Refining a nanobody against 5-hydroxyisourate hydrolase

The starting design is a nanobody modelled against one face of 5-hydroxyisourate hydrolase from Bacillaceae. All structures and binding changes here are computed, reflecting how favorably each variant's interface is modelled, and none is measured. Residues are numbered sequentially along each chain, without an antibody numbering scheme.

Target sequence: MSGKLTTHVLDTSIGRPASGILVELWRYEPKAGEFQKICEGRVKENGRFDKPLLEGTEMRTGRYEMLFHVYDYFQSQEVYQTEPPFYNVIPVSFGIADAAEHYHVPLLIAPGGYSTYRGS

Starting nanobody: EVQLVESGGGLVQPGGSLRLSCAASGGTSSNYIMGWFRQAPGKEREFVAAILVSIGWAAYADSVKGRFTISADNSKNTAYLQMNSLKPEDTAVYYCAKYDEAEPSDWGQGTLVTVSS

Here is the predicted structure of the unmutated complex.
Amino acid sequence: MSGKLTTHVLDTSIGRPASGILVELWRYEPKAGEFQKICEGRVKENGRFDKPLLEGTEMRTGRYEMLFHVYDYFQSQEVYQTEPPFYNVIPVSFGIADAAEHYHVPLLIAPGGYSTYRGS
Amino acid sequence: EVQLVESGGGLVQPGGSLRLSCAASGGTSSNYIMGWFRQAPGKEREFVAAILVSIGWAAYADSVKGRFTISADNSKNTAYLQMNSLKPEDTAVYYCAKYDEAEPSDWGQGTLVTVSS
Repeated sequence: MSGKLTTHVLDTSIGRPASGILVELWRYEPKAGEFQKICEGRVKENGRFDKPLLEGTEMRTGRYEMLFHVYDYFQSQEVYQTEPPFYNVIPVSFGIADAAEHYHVPLLIAPGGYSTYRGS
Repeated sequence: EVQLVESGGGLVQPGGSLRLSCAASGGTSSNYIMGWFRQAPGKEREFVAAILVSIGWAAYADSVKGRFTISADNSKNTAYLQMNSLKPEDTAVYYCAKYDEAEPSDWGQGTLVTVSS
């Protein structure tokens, strides 16, 4: 078991890591018929967590969702946003098909746009 | 070891255009971000533009939107910054950066752009 789940968040309005943005991780539980929250945390100044979001026995195949709290982040940066904001929480839905693989799910954010891709 | 070489800087009149190039060597990933930053005397280095090289997704600082265009040529591992409608406020040393995921980590030595009448 060598797989890990990681993320990295870039604030494209300043070309730097989105220090302190809150990220939640959720997993779909088939028996419950719903997503359940696994963890949450704020990224560090480098836009990463100190440890993978999932590693070791916590790596399981399934359906996942990351929630990126972009409104609160941009408020903390004193960036103007409308009321209501165009983006509040950005969900990124993805799957883990092989628990032994490394999954990197980064997010590029601005108040009016975002992009994600499977990284390495 | 990644090496970045900027070129294309120079003196230009207000309203003029310049095209900067940043050639990268020594990298192994095809899915990375290249960016441009600039630093005017007495100021902090500030973001200008970035591009996700594999697909051409680009982002810009508000101060340059509509005037500057970032692009990339994957076959040459080169990013370009086309700067149009240049203003004296654009005068700065322009630095190319290659990102380690979301963080700019490898930097070129810079190329000077002077916008003056």

The nanobody's CDR3 lies across strands and neighboring loops of the target. Its Tyr99 rests on target Leu10 and Gly15 and hydrogen-bonds to the Gly15 backbone. Asp100 and Glu101 form salt bridges with target Arg48, and Glu101 also hydrogen-bonds to target His8 and His104. Ala102 sits against target His8 and Leu10, and Glu103 against target Pro17.

From CDR2, Trp57 covers target Thr12, Leu108 and Ser115, while Ala59 meets Thr12. Leu52 and CDR1's Asn31 flank target Tyr117, and the framework residues Phe37 and Phe47 lie along the target from Ser13 to Arg16. Every replacement below is in the nanobody, and each mutant is built on and compared with the current lead, initially this design.

The mutant Ile33→Val/Trp57→Tyr/Tyr99→Val/Pro104→Val is expected to be a weaker binder. It has no reliable modelled pose, so only the original contacts can guide interpretation. Valine at 99 cannot supply tyrosine's side-chain hydrogen bond to target Gly15, and the ring over target Leu108 shrinks, but the replacements cannot be assessed separately.

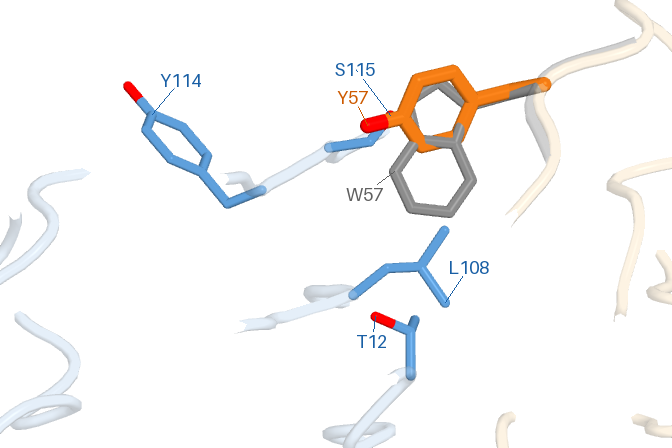
Trp57→Tyr laid onto the earlier pose near target Thr12, Leu108 and Ser115, with the old side chain gray, the new one orange and target residues blue. Dashes in these pictures mark polar contacts in a single prediction; only those that persist from model to model count as bonds in the text.

With Asn31→Gly/Tyr99→Phe/Asp100→Val/Glu101→Phe, predicted affinity falls. No dependable pose emerges. The replacements remove both carboxylates that paired with target Arg48, along with the Tyr99 hydroxyl and the side chain that met target Tyr117 from position 31. Losing so many polar groups together may be costly.

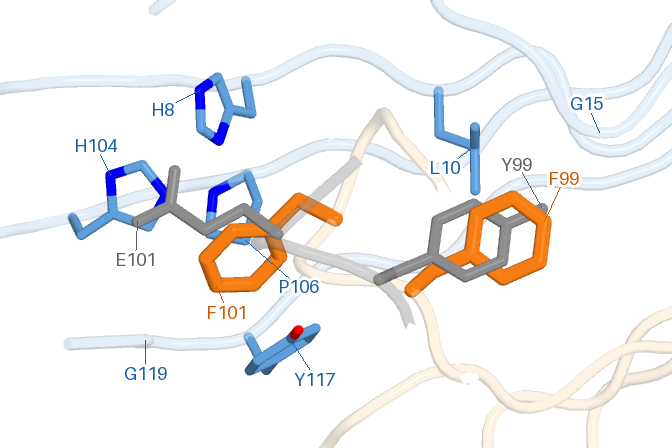
Glu101→Phe and Tyr99→Phe with target His8, Leu10, Gly15 and His104.

Leu52→Val/Tyr99→Leu is predicted to weaken binding, and the placement of the nanobody becomes uncertain. Valine has less reach than the leucine that lay against target Tyr117. Leucine at 99 could offer target Leu10 a hydrophobic partner, but has nothing to donate to the Gly15 backbone.

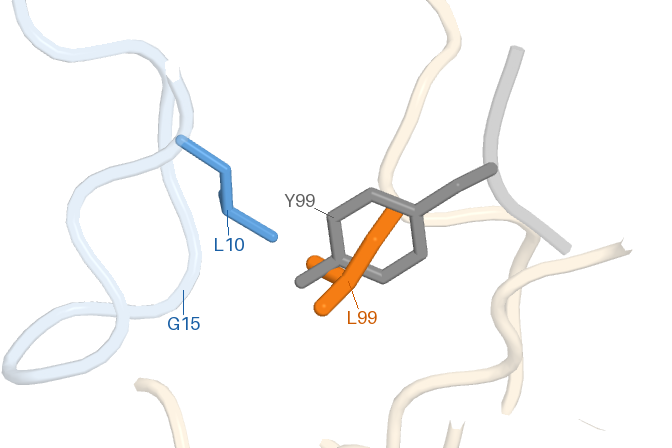
Tyr99→Leu laid onto the earlier pose beside target Leu10 and Gly15.

Glu101→Tyr/Glu103→Ile brings a large predicted gain. Tyr101 keeps contact with target His8, Arg48 and His104, though without glutamate's hydrogen bonds or salt bridge. Position 103, in CDR3 as well, moves from target Pro17 to Asn46, and nanobody Ala102 picks up Pro17. The Asp100 salt bridge and a backbone hydrogen bond from Ala102 to target His8 also disappear.

Those polar links are therefore dispensable in this setting. Nonpolar surface may fit better here, although the credit belongs to the pair. This mutant becomes the current lead.

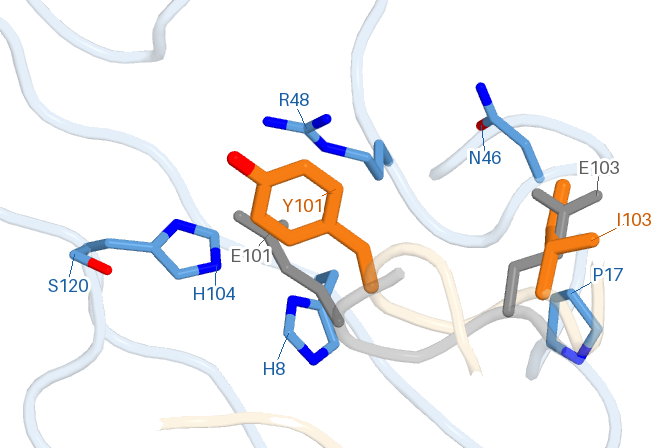
Glu101→Tyr and Glu103→Ile among target His8, Pro17, Asn46, Arg48 and His104.

Tyr99→Met/Pro104→Leu is expected to reduce affinity sharply, and the complex is no longer modelled with confidence. Methionine lacks the ring and hydroxyl that engaged target Leu10 and Gly15. Pro104 lay against target Arg16, and because proline restricts the backbone, replacing it may also loosen CDR3.

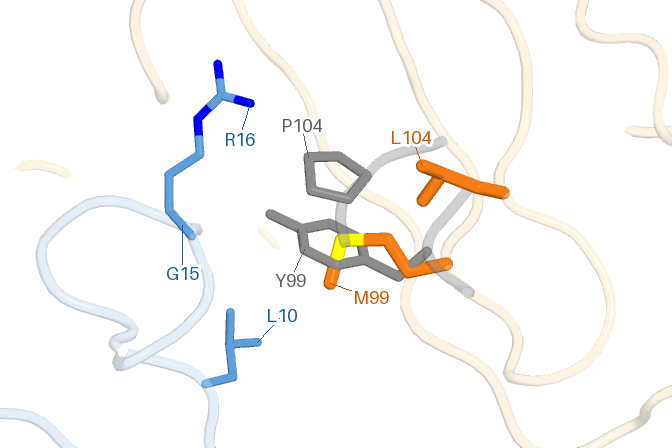
Tyr99→Met and Pro104→Leu laid onto the earlier pose near target Leu10, Gly15 and Arg16.

Leu52→Met/Ala102→Gln gives a large predicted loss. The resulting pose is too uncertain to interpret. In the lead, the small Ala102 nestles among target His8, Leu10 and Pro17, where a longer polar side chain may not fit. The more flexible methionine facing target Tyr117 could contribute too.

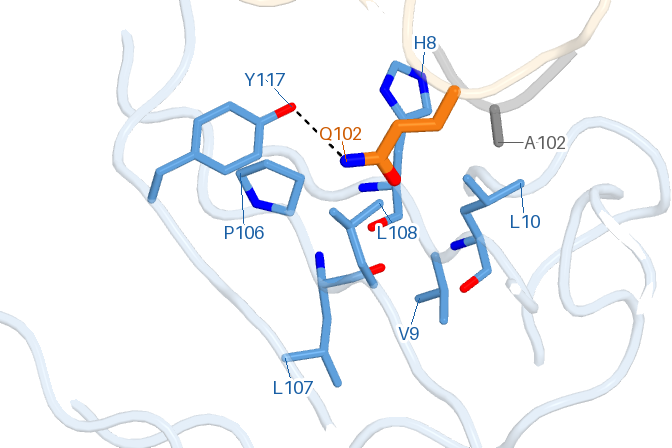
Ala102→Gln with target His8, Val9, Leu10 and Leu108.

For Asn31→Val/Ile33→Leu/Tyr99→Ile/Tyr101→His, predicted affinity falls steeply, with no settled binding arrangement. Both CDR3 tyrosines are gone: isoleucine cannot keep the hydrogen bond to target Gly15, and histidine offers a smaller ring to target His8, Arg48 and His104. The effects of the CDR1 replacements, near target Tyr117 and Leu108, cannot be separated out.

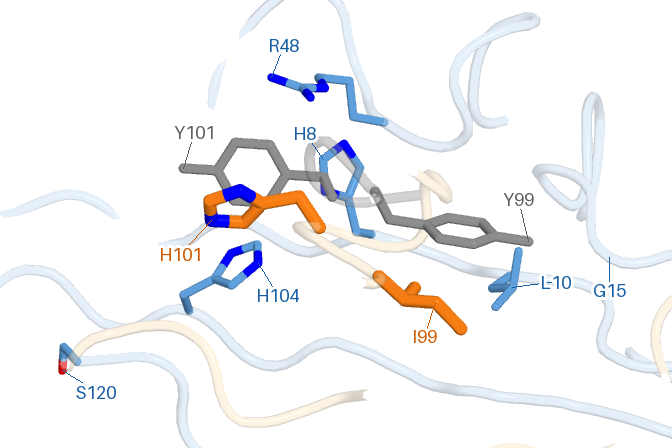
Tyr101→His and Tyr99→Ile with target His8, Leu10, Gly15, Arg48 and His104.

Tyr101→Arg/Ile103→Trp is expected to be a much weaker binder. Its pose is unreliable, but chemistry suggests two difficulties. Arginine puts positive charge at a position facing target Arg48, and tryptophan needs far more room than the isoleucine beside target Asn46.

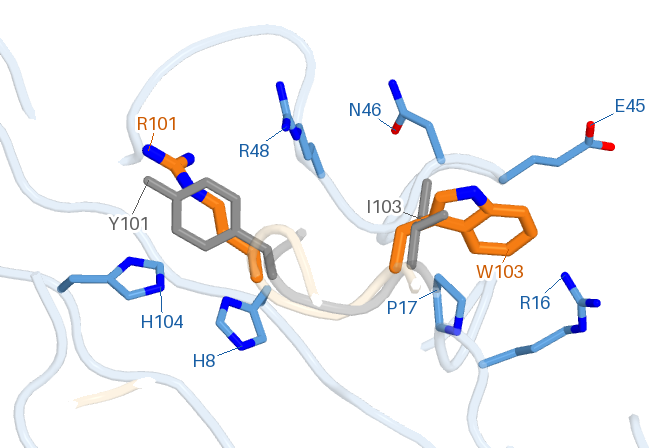
Tyr101→Arg and Ile103→Trp near target His8, Pro17, Asn46 and Arg48.

Ala59→Pro/Pro104→Gly is predicted to weaken binding greatly, leaving no trustworthy pose. Both replacements alter the backbone's freedom. Proline removes an amide hydrogen where Ala59 met target Thr12, while glycine makes a constrained position near target Arg16 very flexible. Either could disturb how the loops are presented.

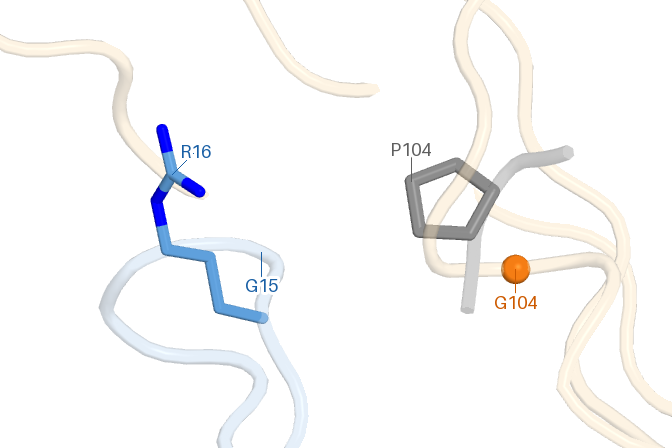
Pro104→Gly beside target Gly15 and Arg16.

Trp57→Phe/Ala58→Pro/Tyr101→Glu/Ile103→Glu produces a large predicted loss, and the nanobody finds no convincing placement. Positions 101 and 103 revert to their starting glutamates, undoing the earlier improvement. The ring over target Leu108 also becomes smaller. Ala58 had no consistent target contact, but proline there might distort CDR2.

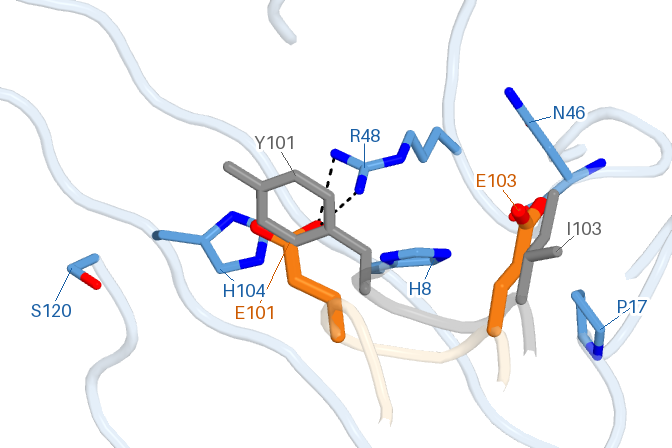
Tyr101→Glu and Ile103→Glu with target His8, Pro17, Asn46, Arg48 and His104.

Tyr99→Phe/Tyr101→Asp/Ala102→Gly/Ser105→Asp is expected to reduce affinity greatly. No pose is well supported. The mutant loses the hydroxyl directed at target Gly15, the ring against target His8 and His104, and the methyl group against target Leu10 and Pro17. It also adds charge at 105, which made no regular contact.

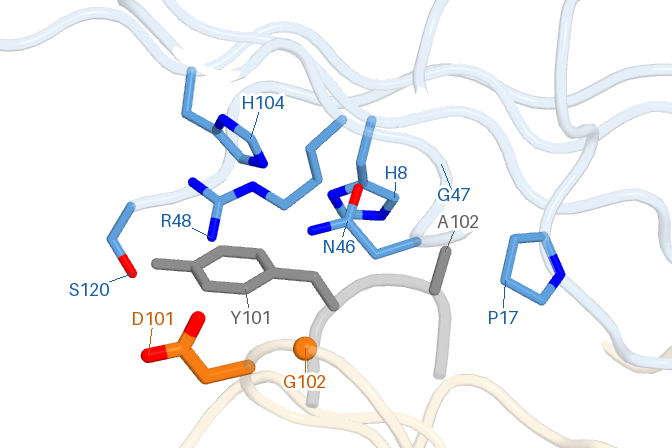
Ala102→Gly and Tyr101→Asp laid onto the earlier pose near target His8, Pro17, Arg48 and His104.

Asn31→Ile/Trp57→Phe/Tyr101→Glu/Ser105→Ala is predicted to strengthen binding. Ile31 keeps the contact with target Tyr117 using a hydrophobic side chain, and nanobody Ile55 now joins it there. Phe57 holds target Leu108 and Ser115 but lets go of Thr12. Glu101 gives up target His104, stays against His8 and restores the salt bridge to Arg48. Ala105 makes no lasting contact.

All four replacements pass into the new lead. Phe57 and Glu101 both appeared in an unfavorable mutant above, which shows why a combination's result cannot be assigned to each member. Their success alongside Ile103 also hints that isoleucine mattered in the earlier gain.

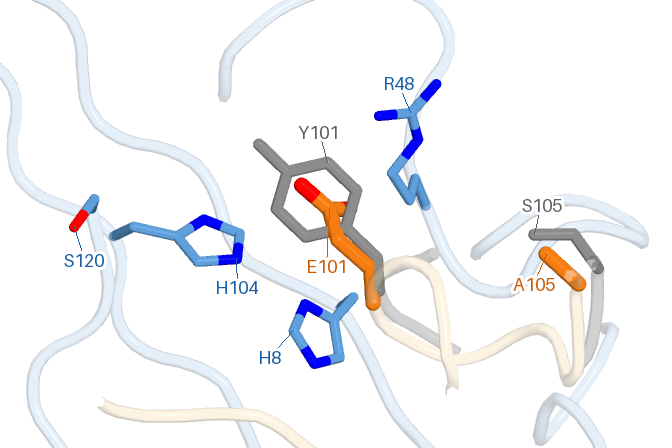
Tyr101→Glu and Ser105→Ala, shown with target His8, Arg48 and His104.

With Tyr99→Phe/Glu101→Asp/Ala102→Gly/Ala105→Asp, predicted affinity falls sharply, and the pose is again unresolved. Aspartate preserves the charge at 101, but is one carbon shorter and may reach target Arg48 less well. The same four residues also fared badly in the previous lead, so the missing hydroxyl at 99 and methyl at 102 remain equally plausible causes.

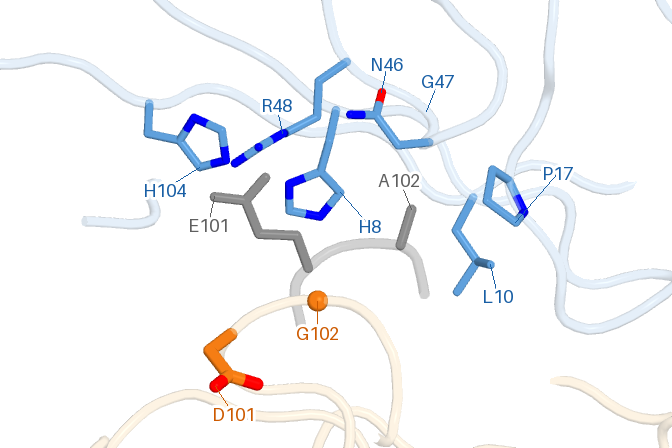
Ala102→Gly and Glu101→Asp laid onto the earlier pose near target His8, Leu10, Pro17 and Arg48.

Thr28→Leu/Ile33→Val/Ser54→Gly/Ala58→Thr is expected to enhance affinity. Only position 33, in CDR1, contacts the target consistently, and it shifts from target Leu108 to Leu10. Elsewhere, nanobody Phe57 regains target Thr12, while Phe37 loses target Gly15 and Ala102 loses target His8. These exchanges do not clearly explain the gain, which may reflect a subtle resettling of CDR1 and CDR2. The mutant takes over as the current lead.

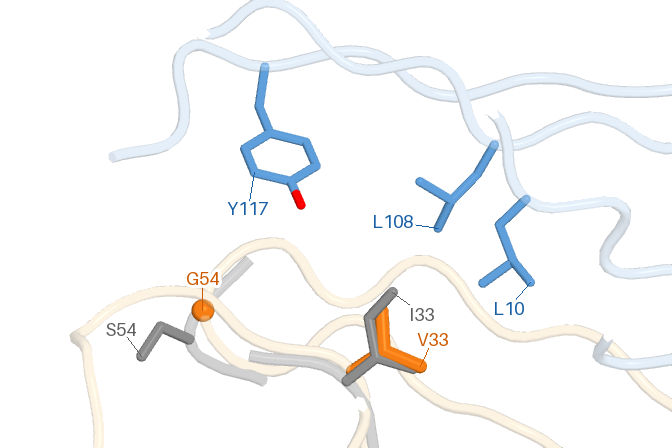
Ile33→Val and Ser54→Gly, shown with target Leu10, Leu108 and Tyr117.

Ile31→Met/Leu52→Phe/Phe57→Thr/Ile103→Gln is expected to be a far weaker binder. Here the new contacts can be compared with the old. Met31 still meets target Tyr117, Phe52 still meets target Leu108 and Tyr117, and Gln103 keeps target Pro17 and Asn46.

The conspicuous change is at 57, where a ring spanning target Thr12, Leu108, Tyr114 and Ser115 gives way to a threonine that only hydrogen-bonds to Ser115. That bond probably cannot compensate for the uncovered surface, although Glu101 also loses some packing against target Arg48.

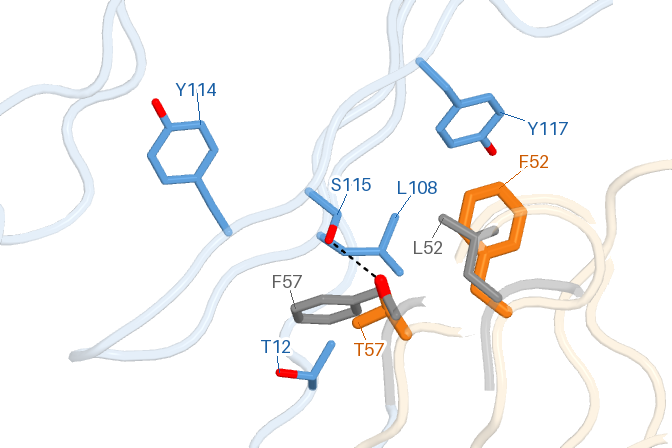
Phe57→Thr and Leu52→Phe with target Thr12, Leu108, Tyr114, Ser115 and Tyr117.

Phe57→Leu/Tyr99→His/Glu101→Tyr/Ala102→Ile leads to a large predicted loss and an ill-defined pose. Tyrosine at 101 was accommodated earlier, which points tentatively to the other replacements. Leucine lacks the flat ring at 57, histidine may not reach the target's Gly15 backbone, and isoleucine may crowd target Leu10 and Pro17.

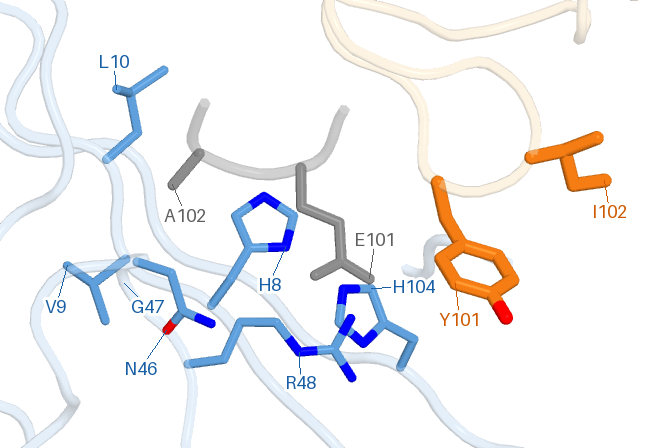
Ala102→Ile and Glu101→Tyr laid onto the earlier pose near target His8, Leu10, Arg48 and His104.

Ile55→Thr/Tyr99→Gln/Glu101→Met/Pro104→His is predicted to weaken binding substantially, with no credible pose. Glutamine can donate hydrogen bonds but lacks the ring that lay on target Leu10, and methionine cannot form the salt bridge to target Arg48. Ile55 and Pro104 only graze the target in the lead, so any effect there may be indirect.

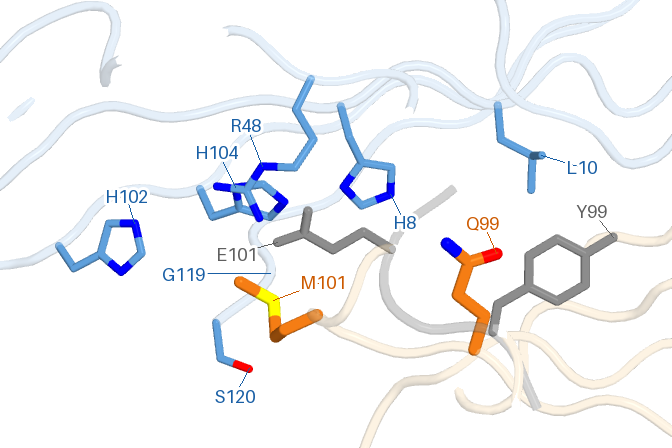
Glu101→Met and Tyr99→Gln laid onto the earlier pose near target His8, Leu10, Arg48 and His104.

For Ile31→Val/Pro104→Gly, predicted affinity falls a long way, and the pose cannot be established. Valine trims just one carbon from the side chain against target Tyr117, and Pro104 merely brushed target Gly15 and Arg16. Such modest contacts explain little, so lost rigidity in CDR3 is a reasonable, though unisolated, explanation.

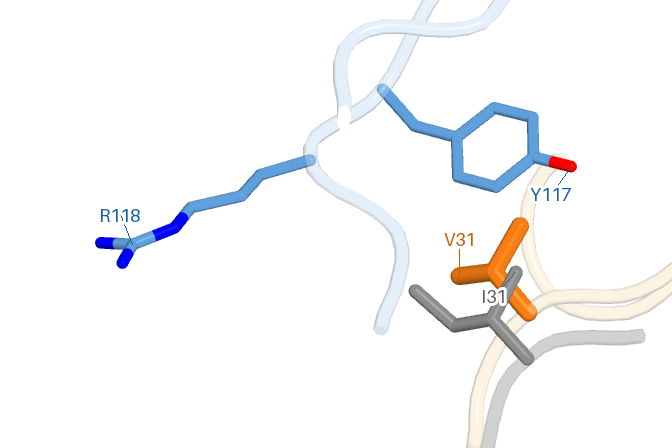
Ile31→Val beside target Tyr117 and Arg118.

The best design overall is the lead established by Thr28→Leu/Ile33→Val/Ser54→Gly/Ala58→Thr. It also carries Asn31→Ile, Trp57→Phe, Glu103→Ile and Ser105→Ala, with position 101 back at its original glutamate. Its interface is modelled with confidence, and it is expected to be a much stronger binder than the starting design.

Final nanobody: EVQLVESGGGLVQPGGSLRLSCAASGGLSSIYVMGWFRQAPGKEREFVAAILVGIGFTAYADSVKGRFTISADNSKNTAYLQMNSLKPEDTAVYYCAKYDEAIPADWGQGTLVTVSS

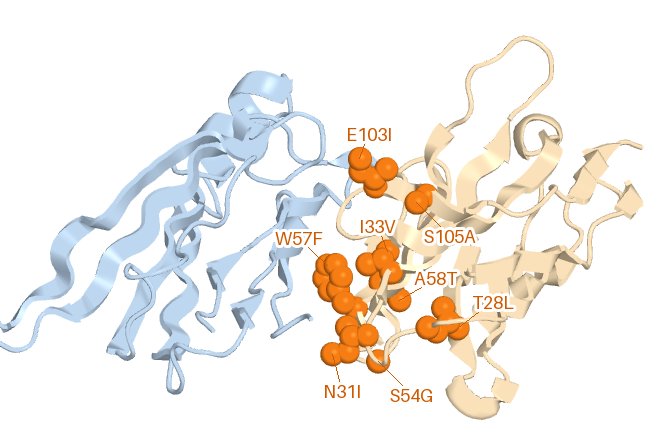
The final complex, with the target pale blue, the nanobody pale orange and side chains that differ from the start as orange spheres.

The predictions favor a largely hydrophobic interface with a few well-placed polar groups. In CDR3, they favor Tyr99 on target Leu10 and the Gly15 backbone, the small Ala102 against target Leu10 and Pro17, and the nonpolar Ile103 by target Pro17 and Asn46. Position 101 accepts glutamate, which pairs with target Arg48, or tyrosine, which lies against it. Beyond CDR3, they favor an aromatic ring at 57 over target Thr12, Leu108, Tyr114 and Ser115, with aliphatic Ile31 and Leu52 against target Tyr117 and Val33 against target Leu10. Phe47 and Ala59 complete the contact along the target loop around Ser13.

The predictions disfavor replacing Tyr99, Ala102 or Pro104, since every mutant that does so has lower predicted affinity. They also caution against a small polar residue at 57, positive charge at 101 and new prolines in CDR2. Because no replacement is tested alone, these preferences are inferences from combinations, strongest where the same pattern recurs.